Fitting a nanobody to an HTH HARE-type domain

An arginine sits at the end of a helix, with another arginine on either side of it. It belongs to our target, an HTH HARE-type domain-containing protein from Bacillota.

Target sequence: MPGKQNNYTLHEAMKIVLSEAENKTMHASELADEIYRRRLYLKKDGSKAQYTQIRARCGHYSELFEALPGNYIKLKEGVE

Starting nanobody: EVQLVESGGGLVQPGGSLRLSCAASGFTFSHYSMAWFRQAPGKEREGVSGILLIFGDTYYADSVKGRFTISSDNAKNTVYLQMNSLRPEDTAVYYCARMLFTLANPFRVDDKTYWGKGTLVTVSS

Predicted complex (target, then binder):
Amino acid sequence: MPGKQNNYTLHEAMKIVLSEAENKTMHASELADEIYRRRLYLKKDGSKAQYTQIRARCGHYSELFEALPGNYIKLKEGVE
Amino acid sequence: EVQLVESGGGLVQPGGSLRLSCAASGFTFSHYSMAWFRQAPGKEREGVSGILLIFGDTYYADSVKGRFTISSDNAKNTVYLQMNSLRPEDTAVYYCARMLFTLANPFRVDDKTYWGKGTLVTVSS
């Protein structure tokens, strides 16, 4: 499909970065920074996703993500 | 241990075709970006094609678009590079790599990049 490559939703960007991470786990602020550095998701104004948006996706996509103590986020096993 | 083993290189005439294979082991295959790089004599190693396995998205250097096709067989932990319409300038050692995915520069190499040993492709009349 033409024109669809390189555009990910925030939760898709989270999946990419977390799937590559040690123990599929990363601090939410670090996750936001990595998503931005890799240009996987940008807000409409071109800035990085806010930490609060990252955390909200854990609640909305609880089948994919687990919020851990210390503001760590883990990609759940079995969701490939 | 991460292992990447390339095969399928050889001598081919201009206009010919080759299919490279990269057998991967030692990691969860579908979680990474896999890519092909090549290095011609006297030149820097350059990105050729890649695939983001978690979503199946593919990407190509401009010089190979329309001629090369990357694919995978996830059941076999294998990535392929189908190379058609080969030209003398495609002569190089081709390397398989496991990479972190970066959208703006999907061929960005870092210390988390793992490399195979390479397979030689020679395109000559």

Every structure and binding outcome here is a prediction, with no experiment behind it. Residues are numbered sequentially along each chain, not by an antibody scheme. Each round mutates the binding loops (CDRs) of the running best, initially the starting nanobody, which has no reliable pose on the target.

Problem: What is the expected affinity change for I54T+L100D+L103D?

Solution: A decrease. Three greasy side chains in CDR2 and CDR3 become polar or acidic. Neither version can be placed reliably, so no contact explains the loss.

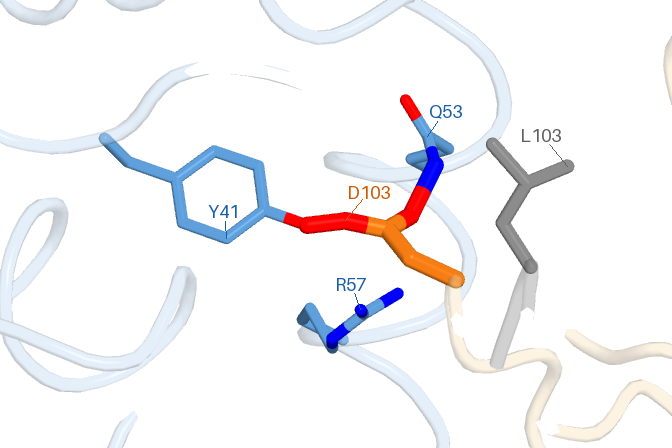
L103D near target Y41, Q53 and R57, with the old binder overlaid on the new pose, the old side chain gray, the new one orange and target residues blue. Only one of the repeated predictions is pictured each time, with dashes for its possible hydrogen bonds; the text follows the consensus of the predictions, so the two can differ.

Problem: Could L100E boost binding?

Solution: No, it is predicted to reduce it. An acid replaces a CDR3 leucine, and in this background the binder still finds no convincing fit.

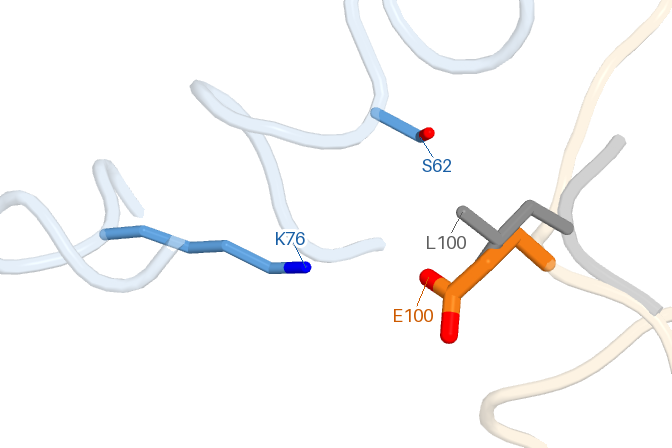
L100E near target S62 and K76, with the old binder overlaid on the new pose.

Problem: What should we expect L103E to do to binding strength?

Solution: Probably weaken it. This CDR3 leucine also gives way to a negative charge, but the pose is too uncertain to show why that hurts.

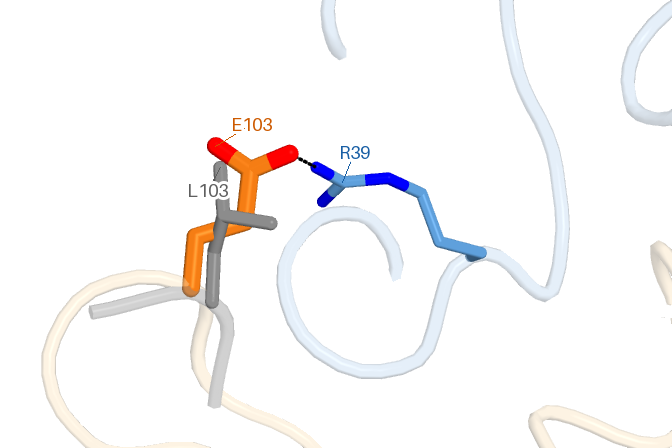
L103E near target R39, with the old binder overlaid on the new pose.

Problem: Would I54D+D57Q+L100D bind any differently from the running best?

Solution: Yes, more weakly, by prediction. CDR2 has its acid relocated and CDR3 gains one, with no dependable interface to interpret.

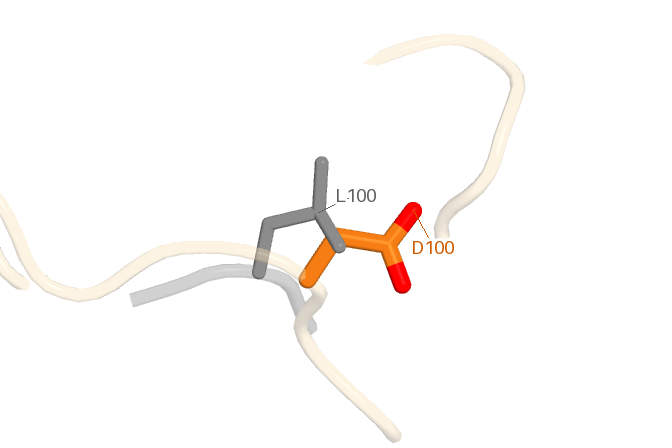
L100D, with the old binder overlaid on the new pose and no target residue close enough to draw.

Problem: What affinity change is expected for L100V?

Solution: None to speak of. A pose does emerge, with the smaller valine just grazing target E20 and R38, but the starting design stays the running best.

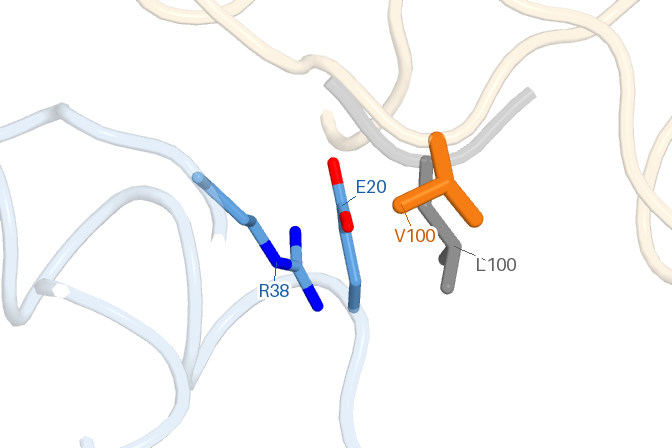
L100V with target E20 and R38.

Problem: Could L100W boost binding?

Solution: No, predicted binding stays level. The broad indole ring rests against target E20 and R38 without a clear benefit, so it is not kept.

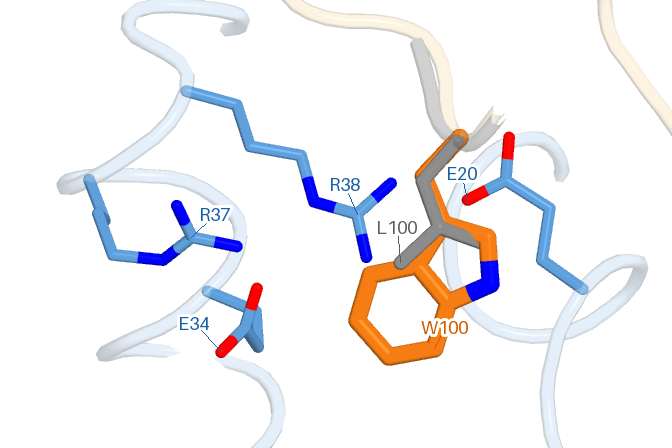
L100W with target E20, E34, R37 and R38.

Problem: What should we expect from H31Y+L100F+A104L?

Solution: Probably weaker binding. CDR1 and CDR3 gain aromatic and aliphatic bulk, yet the pose remains unresolved and no single mutation can be blamed.

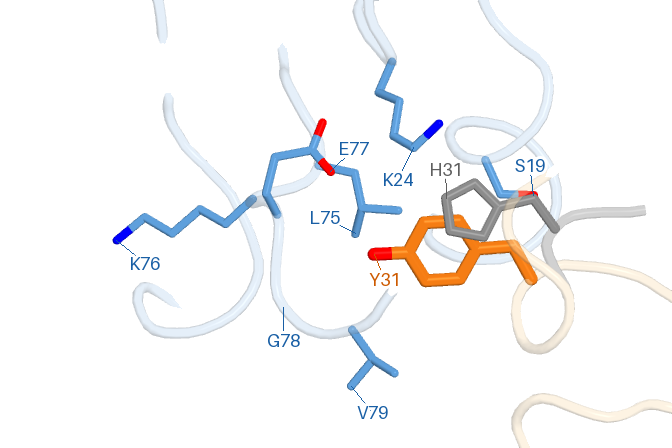
H31Y with target S19, K24 and L75 through V79.

Problem: Would Y32H+I54N+M99D+F101S change binding?

Solution: Yes, modelled binding is weaker. All three loops become more polar, and there are no trustworthy contacts to explain the decline.

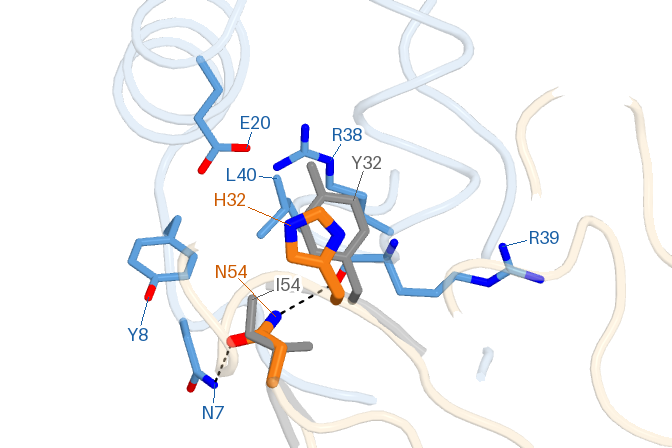
I54N and Y32H near target Y8, E20 and R38 through L40, with the old binder overlaid on the new pose.

Problem: What is the expected affinity change for L100F alone?

Solution: An increase, making this the running best. The binder now has a credible pose, with F100 lying against target E20. A ring can cover the carbon stretch of a glutamate side chain, though tryptophan reaches E20 too, so that contact cannot be the whole story. The loss in round 7 evidently involves one or both companion mutations.

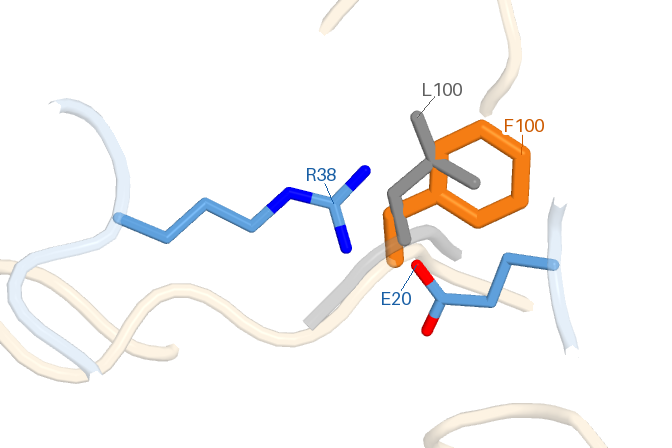
L100F with target E20 and R38.

Problem: Could S33M+D57W+T102Q+L103G boost binding?

Solution: Yes, a boost is predicted, and all four carry forward. In CDR2, D57 hydrogen bonds to target Y8, whereas W57 spreads across target M1, G3, K4, Y8 and E12. In CDR3, T102 leans on target R38, while Q102 only brushes R37 and R38. Binder L103 has a backbone hydrogen bond with target R38 and contact with R39, which G103 exchanges for glancing contacts. Position 33 in CDR1 makes no lasting contact either way.

The pose also shifts. Binder T58 gains hydrogen bonds to target M1 and binder F55 meets target K15, while binder L52 and F55 leave target Y8 and binder A104 leaves target R39. The credit belongs to the set.

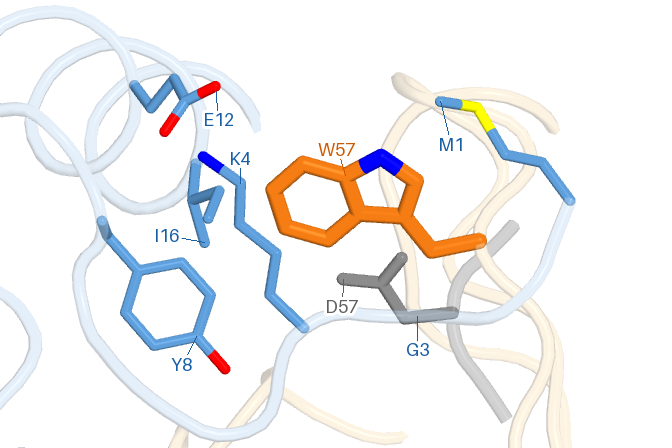
D57W with target M1, G3, K4, Y8, E12 and I16.

Problem: What should we expect L52V+T58R+F101Y to do to binding?

Solution: Probably weaken it greatly, and the modelled pose is no longer reliable. Beforehand, binder L52 touches target I16, binder T58 hydrogen bonds to the backbone of target M1 and G3, and binder F101 nestles against target Y8, I16 and L40. A shorter leucine substitute or an added hydroxyl may suit that hydrophobic patch poorly, but the three effects cannot be separated.

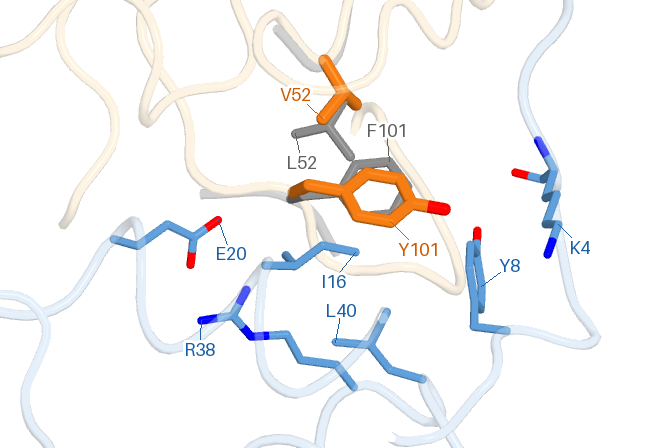
F101Y and L52V near target Y8, I16, E20, R38 and L40, with the variant overlaid on the earlier pose.

Problem: Would Y59F bind any differently from the running best?

Solution: Yes, far more weakly, by prediction. In CDR2, Y59 lies against target G3 and K4 and hydrogen bonds to the K4 backbone. Phenylalanine lacks only the hydroxyl, yet the pose becomes uncertain, suggesting that this bond helps anchor the arrangement.

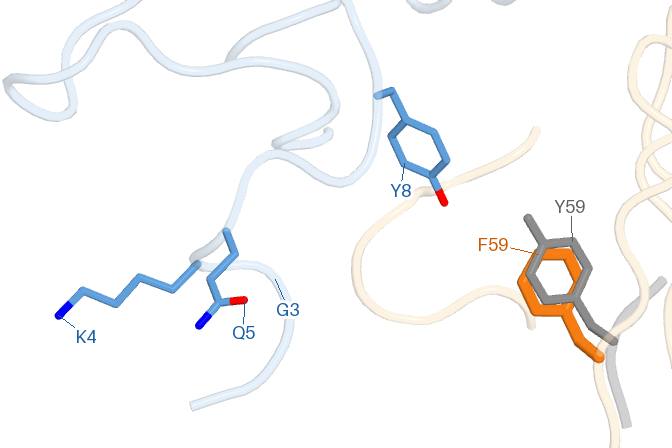
Y59F with target G3, K4, Q5 and Y8.

Problem: What affinity change is expected for G103A?

Solution: A large decrease, with no clear pose left. Binder G103 only skims target Q5, Y8, R38 and L40, so its contacts explain little. In this pose, CDR3 may need a backbone shape that favors glycine, or may lack room for a methyl group.

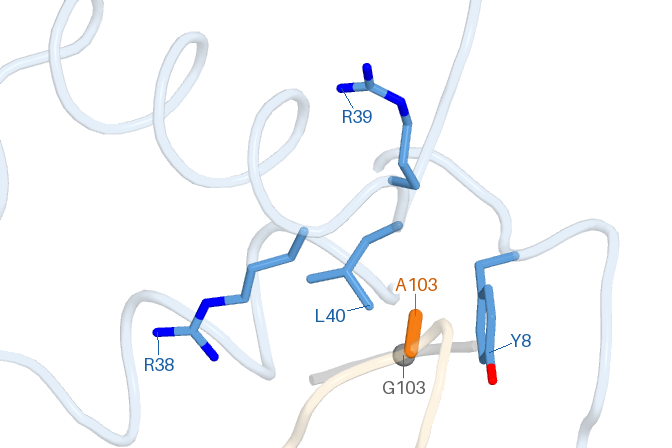
G103A with target Y8, R38, R39 and L40.

Problem: Could F100R boost binding?

Solution: No, computed binding stays level, and F100 remains. The arginine keeps the contact with target E20, adds R38 and forms a salt bridge with E34. It also sits near the positive target R37 and R38, so attraction and repulsion may cancel.

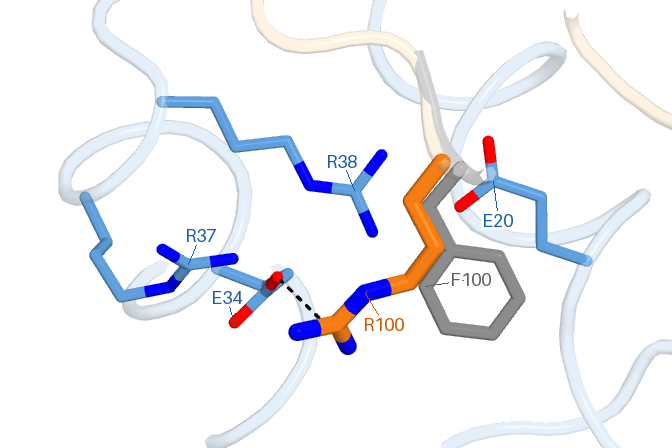
F100R with target E20, E34, R37 and R38.

Problem: What should we expect H31R to do to binding?

Solution: Probably strengthen it, and it joins the running best. This CDR1 histidine already hydrogen bonds with target S19 and contacts K24. Arginine preserves both, adds a hydrogen bond to the backbone of target A21 and reaches target E80, which binder I54 now touches too. Its length and extra hydrogen bond donors plausibly account for the gain.

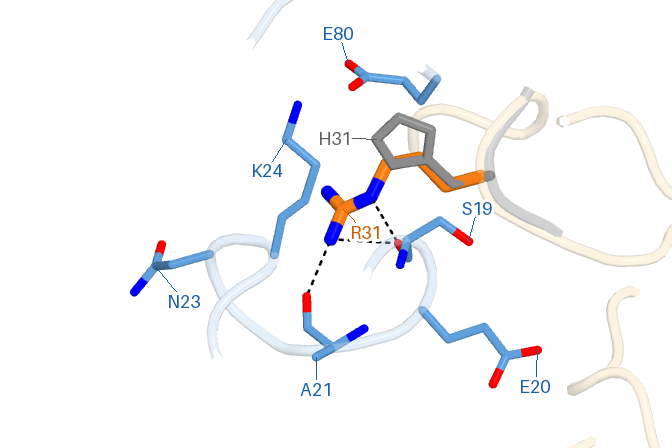
H31R with target S19, E20, A21, N23, K24 and E80.

Problem: Would W57F+F101Y+A104K change binding?

Solution: Yes, predicted binding is far weaker, in a different pose. Binder F101 covers target Y8, I16 and L40, but Y101 instead hydrogen bonds with target E22, N23 and H27 and meets T25 and Y72. Binder positions 57 and 104 leave the target's N-terminal region for N23 and E22, respectively. Both sets containing F101Y fare very poorly, which casts suspicion on the hydroxyl without isolating it.

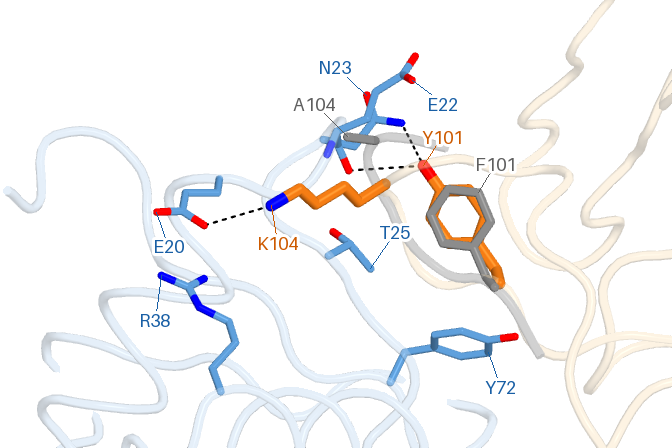
F101Y and A104K near target E22, N23, T25 and Y72, with the old binder overlaid on the new pose.

Problem: What is the expected affinity change for F29V+F55I+F100E?

Solution: An increase, and all three are kept. Where F100 rests on target E20, E100 forms salt bridges with target R37 and R38, despite the nearby acids E20 and E34. In CDR2, F55 contacts target E12, K15 and I16, while the branched I55 contacts Y8, E12 and I16. Position 29 in CDR1 has no steady contact before or after.

Elsewhere, the backbones of binder I54 and G103 gain hydrogen bonds to target K15 and R38, respectively, and binder W57 lets go of target G3, K4 and Y8. The salt bridges are a tempting explanation, but no mutation is tested alone here. The same glutamate lowers predicted binding in round 2, so its value seems to depend on the surrounding loops.

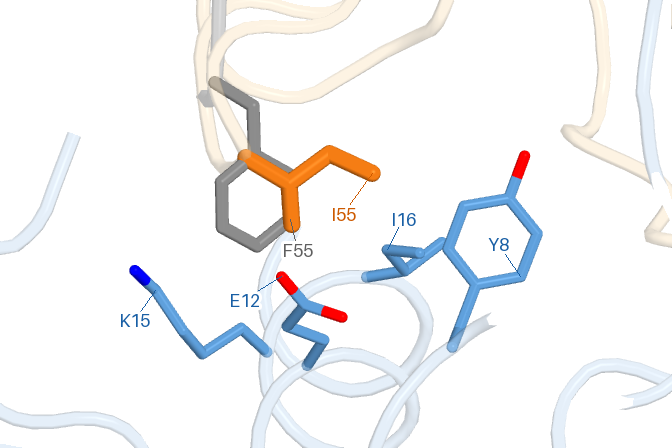
F55I with target Y8, E12, K15 and I16.

This design is the overall best, with a confidently modelled interface and far better predicted binding than the start. It carries F29V+H31R+S33M+F55I+D57W+L100E+T102Q+L103G.

Final sequence: EVQLVESGGGLVQPGGSLRLSCAASGFTVSRYMMAWFRQAPGKEREGVSGILLIIGWTYYADSVKGRFTISSDNAKNTVYLQMNSLRPEDTAVYYCARMEFQGANPFRVDDKTYWGKGTLVTVSS

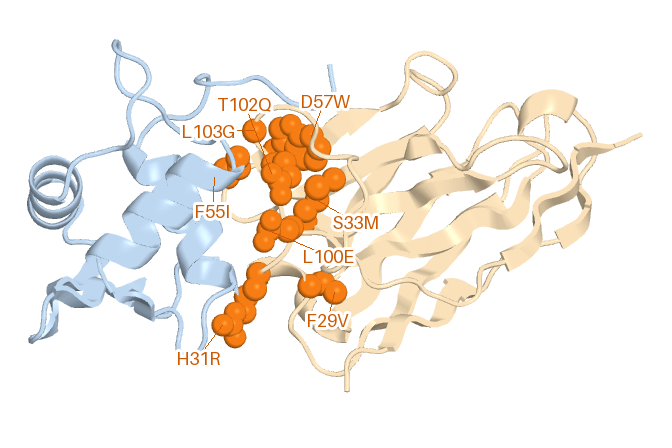
The final complex, with the target pale blue, the binder pale orange and side chains that differ from the start as orange spheres.

The predictions favor a hydrophobic center with a polar rim. Binder L52, I54, I55 and F101 gather around target I16, with F101 also covering target Y8 and L40. At the rim, they favor a long hydrogen bond donor at binder position 31 for target S19 and A21, tyrosine at 59 beside the target's N-terminus, and glycine at 103, whose backbone pairs with the target's. Binder position 100 faces mixed charges: phenylalanine suits the starting loops, while glutamate can engage target R37 and R38 in the remodelled ones.

The same predictions argue against removing the hydroxyl of binder Y59, replacing G103 with even an alanine, or making several hydrophobic loop residues polar at once. More tentatively, they disfavor a hydroxyl-bearing side chain in place of F101.